Designing an antibody against a microsporidian ubiquitin-like domain

An arginine stood out on the target's sheet, a positive charge beside a patch of greasy side chains and close to the glycine-tipped C-terminal tail. The target was a ubiquitin-like domain-containing protein from Microsporidia, and the binder was an antibody Fv. Nothing was tested at the bench: every structure and every effect on binding was a model's prediction.

Target sequence: MKLIIKTMTGKDLEIDVDLAVSIGELKIEIEKRVKVPAEQQRLVCNGRILMDDKVTLSDLVSSKRMAYSENVIHMVLALRGG

Starting Fv: VH: QVQLVQSGAEVKKPGSSVKVSCKASGGSFSYSVFSWVRQAPGQGLEWMGWILPYLGATNYAQKFQGRVIITADESSNTAYMELNSLKSEDTAVYYCAKHSRVKDPDTGYHYSNAMDIWGQGTMVTVSS VL: DIVLTQTPLSLPVSLGDQASISCRSSQSSLNSYGSSSLHWYLQKPGQSPKLLIYKVSNRASGVPDRFSGSGSGTDFTLKISRVEAEDLGVYFCSQTDRNDKLTFGAGTKLELK

In silico complex, binder last:
């Protein structure tokens, strides 16, 4: 699955991941690309912050929190910022 | 300069709801985080929740989860806080506050810090 | 949940006194960058709170240098070197936890003897 990670810098990230990937694993992949620690990342899908790092992309699709055709996740930084 | 102007005082009966508005002028409404904080008479400050208007993302204090709904209207630069099932202990001044927005020079991403701009407060009185 | 304990709850002073207010946290406020989310607010009588000190020791814009913040880990202090009449009011510390939830201390009322 190809995800578009929209950031508030105007630069998007394209990440190709398996649906079995957890939100925690996704944050680690994002950290490798943009050097923002996973703990500082807040991923937002359809206006909801993904608070449980153990939830998988498959879980999001099956629970209809993300449609397979909706491949956009927003990233913002934590309120405990730098 | 950013200013936050809140709606006027309200008197409510127990069991009803209240919706307080907070209109921002200046700055970037959509990309700033806004908190709601209340203060009962003679008491301290109690954080209720925040919203990021751009994404509609919210976070609520556990105490208010299920009773509070925080929303934003980007077209009017206005945040709203609705508190349901009012009780006499909900009598308080309700503040909106904007978190500072700081650009990380290394990554270019923005993060939020302390609440640097506060509204004037809205008194909500819950009495029979 | 984080608990912030402020001491004292009431601090009677004379103008010109040095004042010291403590805030102790049940959990560290540090983020992955090593920065602390411990902030101080002043609420003067009849006014909204205003940001005084952010990230332990940084004065907000317009805050006089007689205010200083210090501390690390879970123990933090706000000091006023010479209290002026405009400094009277209630001081609150705040902290943001790892889930982006905020907590306030109960407040310290700085008042004239």
């Amino acid at each position: 699955m190809k995800l578009i990670i929209k950031t508030m810098t105007g630069k998007d990230l394209e990440i190709d991941v398996d649906l079995a990937v957890s939100i925690g694993e996704l944050k680690i992949e994002i950290e490798k690309r943009v050097k923002v620690p996973a703990e500082q990342q807040r991923l937002v899908c359809n206006g909801r912050i993904l608070m449980d790092d153990k939830v998988t992309l498959s879980d999001l699709v099956s629970s209809k929190r993300m449609a397979y055709s909706e491949n956009v996740i927003h990233m913002v930084l934590a309120l405990r910022g730098g | 300069q950013v200013q936050l102007v809140q709606s006027g005082a309200e008197v409510k009966k127990p069991g009803s709801s209240v919706k307080v508005s907070c209109k921002a002028s200046g700055g970037s409404f959509s990309y700033s985080v806004f908190s709601w904080v209340r203060q009962a008479p003679g008491q301290g400050l109690e954080w209720m929740g925040w919203i990021l208007p751009y994404l509609g993302a919210t976070n609520y204090a556990q105490k208010f989860q299920g009773r509070v709904i925080i929303t934003a209207d980007e077209s009017s630069n206005t945040a709203y806080m609705e508190l349901n099932s009012l009780k006499s202990e909900d009598t308080a001044v309700y503040y909106c506050a904007k978190h500072s927005r700081v650009k990380d020079p290394d990554t270019g991403y923005h993060y939020s810090n302390a609440m640097d701009i506060w509204g004037q407060g809205t008194m909500v009185t819950v009495s029979s | 949940d984080i608990v912030l304990t402020q001491t004292p709850l009431s601090l009677p002073v004379s103008l010109g006194d040095q004042a010291s207010i403590s805030c102790r946290s049940s959990q560290s406020s540090l983020n992955s960058y090593g920065s602390s989310s411990l902030h101080w607010y002043l609420q003067k009588p009849g006014q909204s709170p205003k940001l005084l000190i952010y990230k332990v020791s940084n004065r907000a814009s317009g805050v006089p240098d007689r205010f200083s913040g210090s501390g690390s880990g879970t123990d933090f202090t706000l000091k006023i070197s010479r209290v002026e009449a405009e400094d009277l009011g209630v001081y609150f510390c705040s902290q943001t936890d790892r889930n982006d939830k905020l907590t306030f201390g109960a407040g310290t009322k700085l008042e004239l003897k």

Residues were numbered sequentially along each chain, not by an antibody scheme. The arginine, target Arg42, formed a salt bridge with light-chain Asp100. Heavy-chain CDR-H2 covered target Val44, Ile49 and His74, while light-chain CDR-L1 lay against target Gln40. Each variant was built on and compared with the baseline, the best design up to that point.

The first substitution was heavy-chain Asn113Ser in CDR-H3, where the asparagine had only grazed Leu79 and Gly81 of the target's tail. Under Asn113Ser, predicted affinity for the target went up. The serine packed against Leu79, perhaps because a shorter side chain let the tail settle closer. This variant became the baseline.

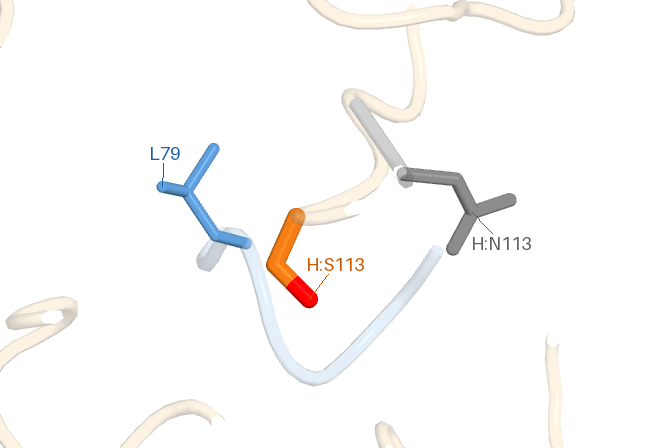
Heavy-chain Asn113Ser beside target Leu79, with the old binder laid onto the new pose, the old side chain gray, the new one orange and the target's residues blue. In every panel, a dashed line is a polar contact in that particular model; the description keeps to bonds found in a majority of the models.

Heavy-chain Tyr31Gln, in CDR-H1, replaced a ring that brushed target Met8 in the baseline. The variant looked, in the model, like neither a better nor a worse binder. Glutamine touched Met8 just as lightly, suggesting that the ring contributed little. New hydrogen bonds from heavy-chain Ser113 to target Leu79 and from light-chain Ser32 to target Glu39 brought no evident benefit, and the baseline stood.

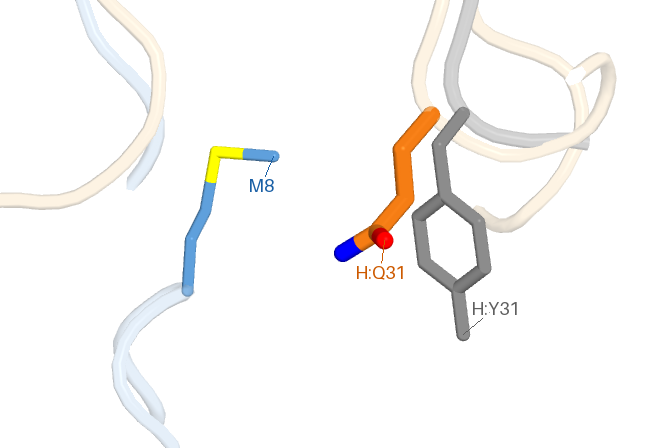
Heavy-chain Tyr31Gln near target Met8.

Heavy-chain Tyr111Arg/light-chain Asp100Glu altered both CDR3 loops. The tyrosine had rested on target Met8. The aspartate, besides pairing with target Arg42, had packed against Ala78 and Leu79 and hydrogen-bonded to the Leu79 backbone. With the pair swapped in, the binder was predicted to end up far weaker. No reliable bound arrangement emerged. Arginine may have suited the greasy methionine poorly, or the longer glutamate may have overshot its partners, but the two effects could not be separated.

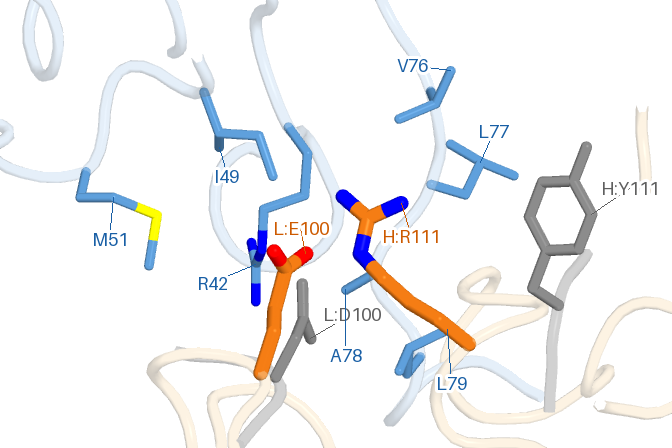
Heavy-chain Tyr111Arg/light-chain Asp100Glu laid onto the baseline's pose, with target residues including Arg42, Ala78 and Leu79.

Heavy-chain Leu55Phe changed a CDR-H2 leucine that sat against Val44 and His74 on the target's sheet. The variant's modelled engagement with the target faded sharply, and it could not be placed with confidence. Phenylalanine is hydrophobic too, but its larger, rigid ring may not have fitted where a branched leucine did. Leucine stayed.

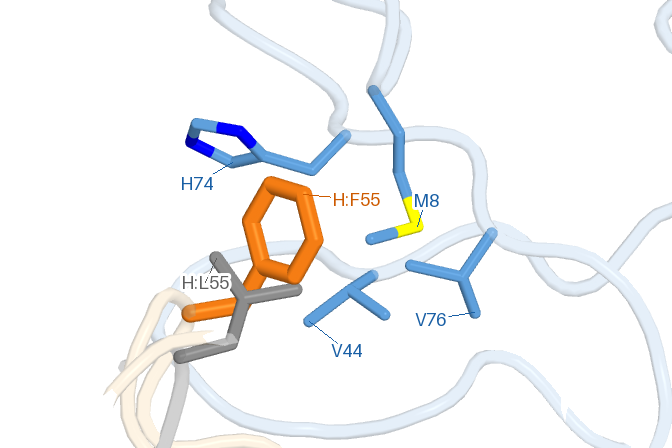
Heavy-chain Leu55Phe with target Met8, Val44, His74 and Val76.

Light-chain Asp100Ile replaced the partner of target Arg42 and the Leu79 backbone, this time with no other change. Under Asp100Ile, computed affinity went down steeply, and there was no trustworthy complex to inspect. Isoleucine can offer neither a salt bridge nor a side-chain hydrogen bond, so the position probably needed its carboxylate despite having hydrophobic neighbours.

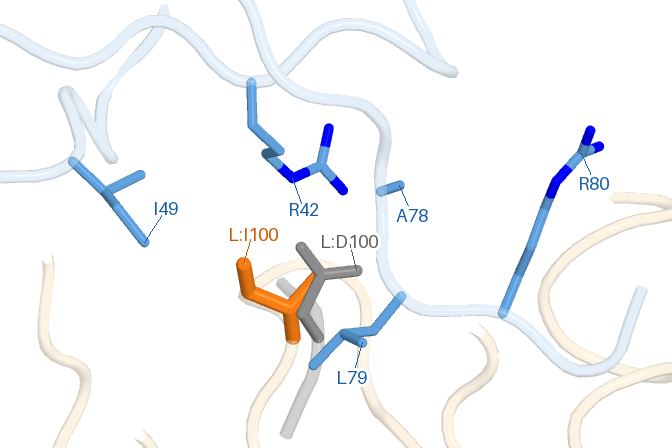
Light-chain Asp100Ile with target Arg42, Ile49, Ala78, Leu79 and Arg80.

Heavy-chain Tyr111Glu put an acid in place of the CDR-H3 ring lying on target Met8. The variant looked like a worse binder than the baseline in the prediction. Glutamate only skimmed target Leu79, and heavy-chain Tyr109 lost its hold on Met8 as well. New contacts with the target's tail, from heavy-chain Ser113 and light-chain Ser37, did not compensate. A charged side chain was probably a poor substitute for a ring on this nonpolar surface.

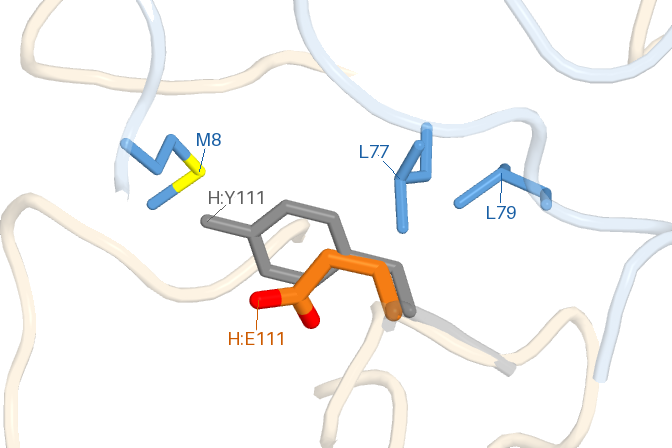
Heavy-chain Tyr111Glu with target Met8, Leu77 and Leu79.

Heavy-chain Gly108Asn added a side chain where CDR-H3 passed lightly over target Met8 and Thr9. Swapping it in left a binder expected to be weaker. Asparagine did pack against Thr9, so the contacts did not explain the loss. One possibility was that the loop relied on glycine's backbone freedom. The baseline was unchanged.

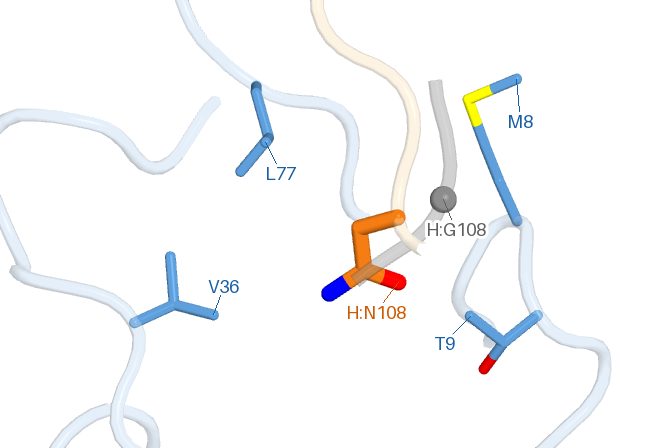
Heavy-chain Gly108Asn with target Met8, Thr9, Val36 and Leu77.

In light-chain Ser29Leu/Arg98Lys, the CDR-L1 serine had made no lasting contact, while the CDR-L3 arginine had hydrogen-bonded to target Arg42 through its own backbone. This variant's predicted engagement with the target intensified. Lysine kept the backbone bond, and leucine just reached target Arg80. Elsewhere, heavy-chain Tyr111 gained packing on target Leu79, light-chain Ser32 a hydrogen bond to target Gln40, and light-chain Tyr33 packing on target Gly81. The loops may have seated better around the tail, though neither substitution could be credited alone. Both joined Ser113 in the new baseline.

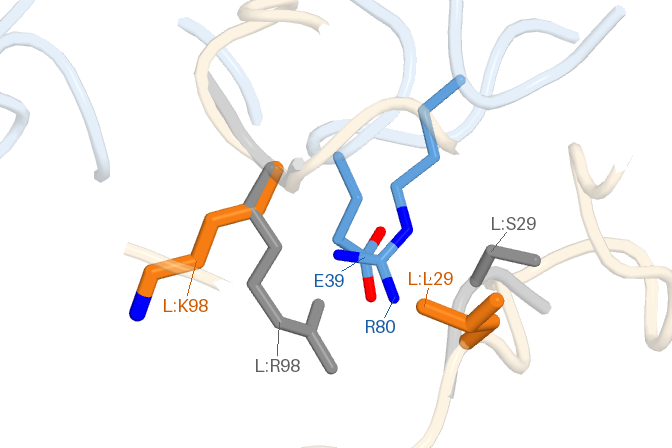
Light-chain Ser29Leu/Arg98Lys with target Glu39 and Arg80.

Heavy-chain Gly108Asn/His110Leu changed the glycine near target Met8 and Thr9 together with a histidine that packed on target Leu77. Under this pair, modelled affinity went down a long way. The new residues made only glancing contact with Thr9 and Leu77. Heavy-chain Tyr109 and Tyr111 both left target Met8, and Tyr111 left Leu79 too. CDR-H3 had apparently shifted, and its new contacts, including a salt bridge from heavy-chain Asp104 to target Arg80, did not make up for it. The leucine's share of the loss was uncertain.

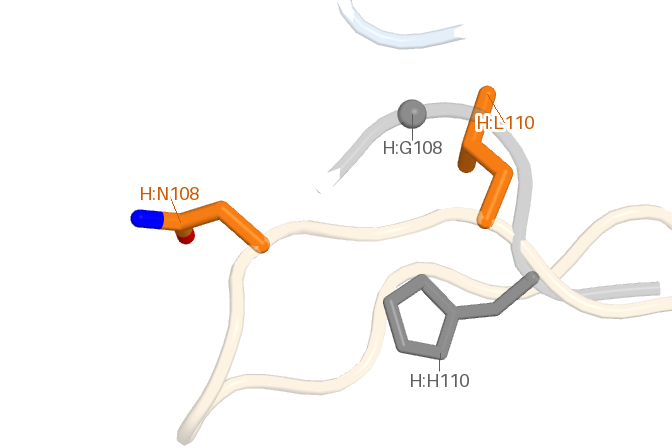
Heavy-chain Gly108Asn/His110Leu, with the old binder laid onto the new pose and no target residue close enough to draw.

Heavy-chain His110Lys/Tyr111Trp replaced the histidine on target Leu77 and the tyrosine that now spanned target Met8 and Leu79. By prediction, the variant looked like a worse binder than the baseline. Lysine kept the Leu77 contact, and tryptophan kept both of the tyrosine's while adding target Val76. However, heavy-chain Leu52 lost Val76, heavy-chain Thr107 moved from target Val36 to Leu77, and light-chain Lys55 lost target Gly82. The pair seemed to rearrange the packing more than extend it.

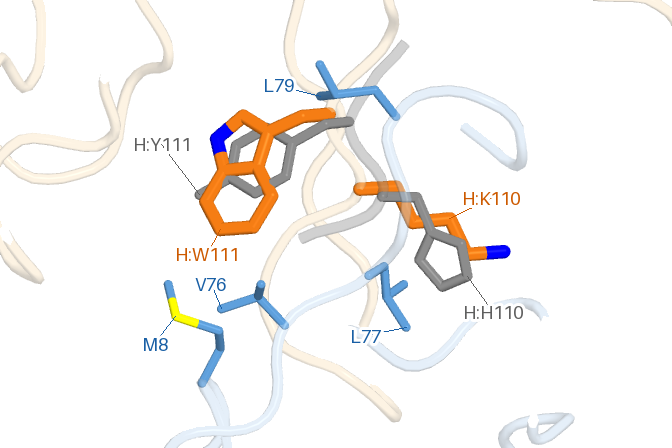
Heavy-chain His110Lys/Tyr111Trp with target Met8, Val76, Leu77 and Leu79.

Light-chain Asn31Asp, in CDR-L1, exchanged an amide for an acid at a residue that packed on target Arg80 and hydrogen-bonded to its backbone. With aspartate swapped in, the binder ended up weaker in the model. Residue 31 no longer held a stable contact, and light-chain Asp100 also lost its bond to the Arg80 backbone. An acid beside an arginine can look attractive, but asparagine had probably been donating a hydrogen bond, which a carboxylate cannot do.

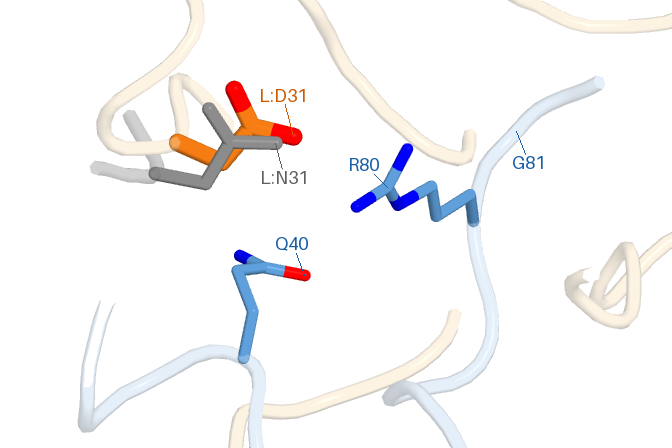
Light-chain Asn31Asp with target Gln40, Arg80 and Gly81.

Heavy-chain Thr107Ile made a CDR-H3 residue lying against target Val36 larger and more hydrophobic. The variant's computed engagement with the target faded greatly. Isoleucine touched both Val36 and Leu77, while light-chain Ser32 traded its hydrogen bond to target Gln40 for one to Glu39, and light-chain Tyr33 came off target Gly81. The extra bulk may have disturbed the fit, although these contacts hardly accounted for so large a drop.

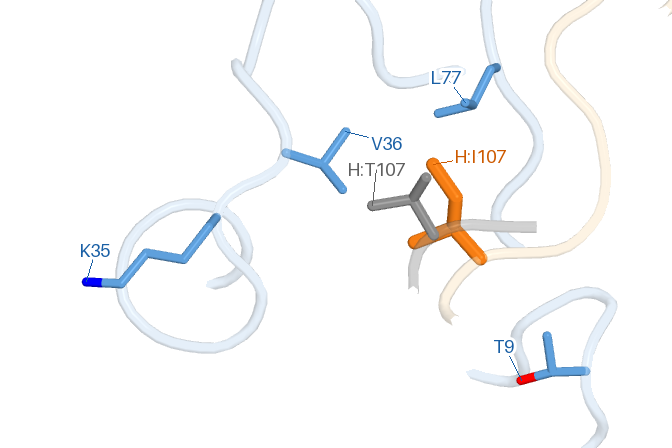
Heavy-chain Thr107Ile with target Thr9, Lys35, Val36 and Leu77.

Heavy-chain Thr107Ile/light-chain Leu30Val combined that substitution beside target Val36 with the shortening of a CDR-L1 leucine that grazed target Arg80. Under the two, predicted affinity went down relative to the baseline, though less than with isoleucine alone. Isoleucine again reached Val36 and Leu77, and valine still grazed Arg80. The light-chain contacts with target Gln40 and Gly81 survived, so their loss could not be the whole explanation for isoleucine's cost. Threonine was retained.

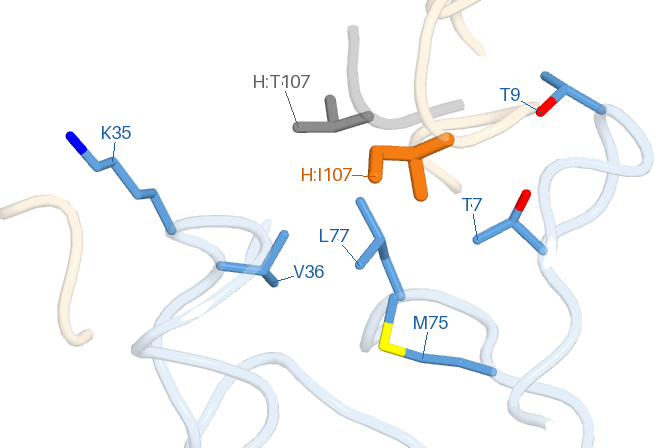
Heavy-chain Thr107Ile in the double variant, with target residues including Lys35, Val36 and Leu77.

Heavy-chain His110Lys/light-chain Lys101Arg changed the histidine on target Leu77 and a CDR-L3 lysine with no persistent target contact. In the model, the variant looked like a much worse binder than the baseline. Lys110 still lay on Leu77 and Arg101 found no steady partner, but heavy-chain Thr107 again slid from target Val36 to Leu77, and light-chain Thr96 lost target Leu79. The damage seemed indirect and could not be assigned to either substitution.

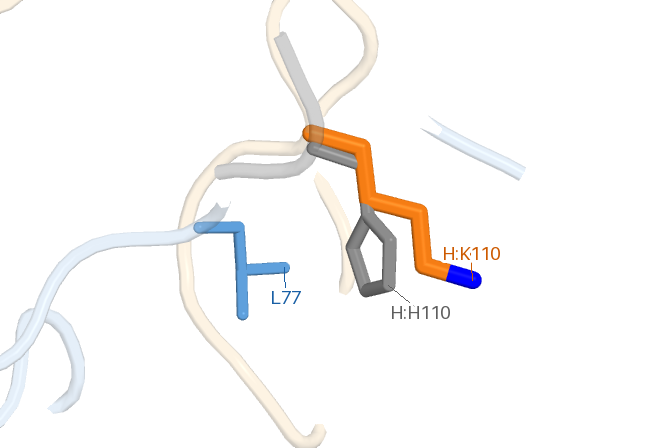
Heavy-chain His110Lys beside target Leu77.

Heavy-chain Tyr111Trp, on its own, enlarged the ring between target Met8 and Leu79. Swapping in tryptophan gave a binder predicted to be weaker. It held Met8 and reached target Val76 but gave up Leu79, while heavy-chain Leu52 lost Val76, heavy-chain Tyr109 lost Met8 and light-chain Lys55 lost target Gly82. Leu52 had been dislodged in both tryptophan variants, suggesting that the bigger ring competed with its own neighbours for the target's surface.

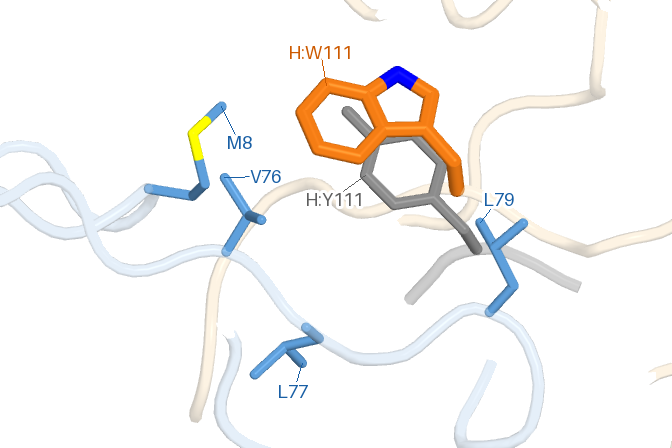
Heavy-chain Tyr111Trp with target Met8, Val76, Leu77 and Leu79.

The best design overall carried heavy-chain Asn113Ser and light-chain Ser29Leu/Arg98Lys. It was predicted to bind far better than the starting Fv, with moderate confidence in its modelled interface.

Final Fv: VH: QVQLVQSGAEVKKPGSSVKVSCKASGGSFSYSVFSWVRQAPGQGLEWMGWILPYLGATNYAQKFQGRVIITADESSNTAYMELNSLKSEDTAVYYCAKHSRVKDPDTGYHYSSAMDIWGQGTMVTVSS VL: DIVLTQTPLSLPVSLGDQASISCRSSQSLLNSYGSSSLHWYLQKPGQSPKLLIYKVSNRASGVPDRFSGSGSGTDFTLKISRVEAEDLGVYFCSQTDKNDKLTFGAGTKLELK

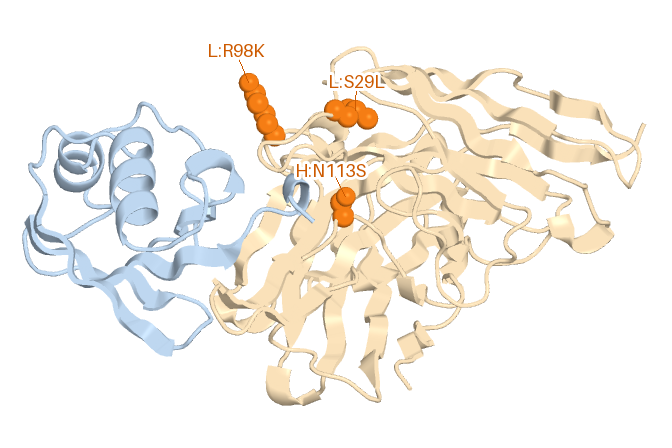
The whole final complex, with the target pale blue, the binder pale orange and the side chains that differ from the start as orange spheres.

The predictions favored a binder that met the target's arginine and tail with well-placed polar groups. That meant aspartate at light-chain 100 for target Arg42 and the tail backbone, a neutral amide at light-chain 31 for the target Arg80 backbone, and a small serine at heavy-chain 113 against target Leu79. Light-chain Leu29 and Lys98 were favored as a pair.

On the hydrophobic surface, the predictions favored a close fit over added bulk: heavy-chain Leu55 on target Val44 and His74, Tyr111 across target Met8 and Leu79, and Thr107 on target Val36. Heavy-chain Gly108 was best left alone, as was His110 on target Leu77, although the histidine was only ever changed alongside another residue. Heavy-chain 31 tolerated glutamine. The things to avoid were larger side chains at heavy-chain 55, 107, 108 and 111, a charge at heavy-chain 111, an acid at light-chain 31 and loss of the acid at light-chain 100.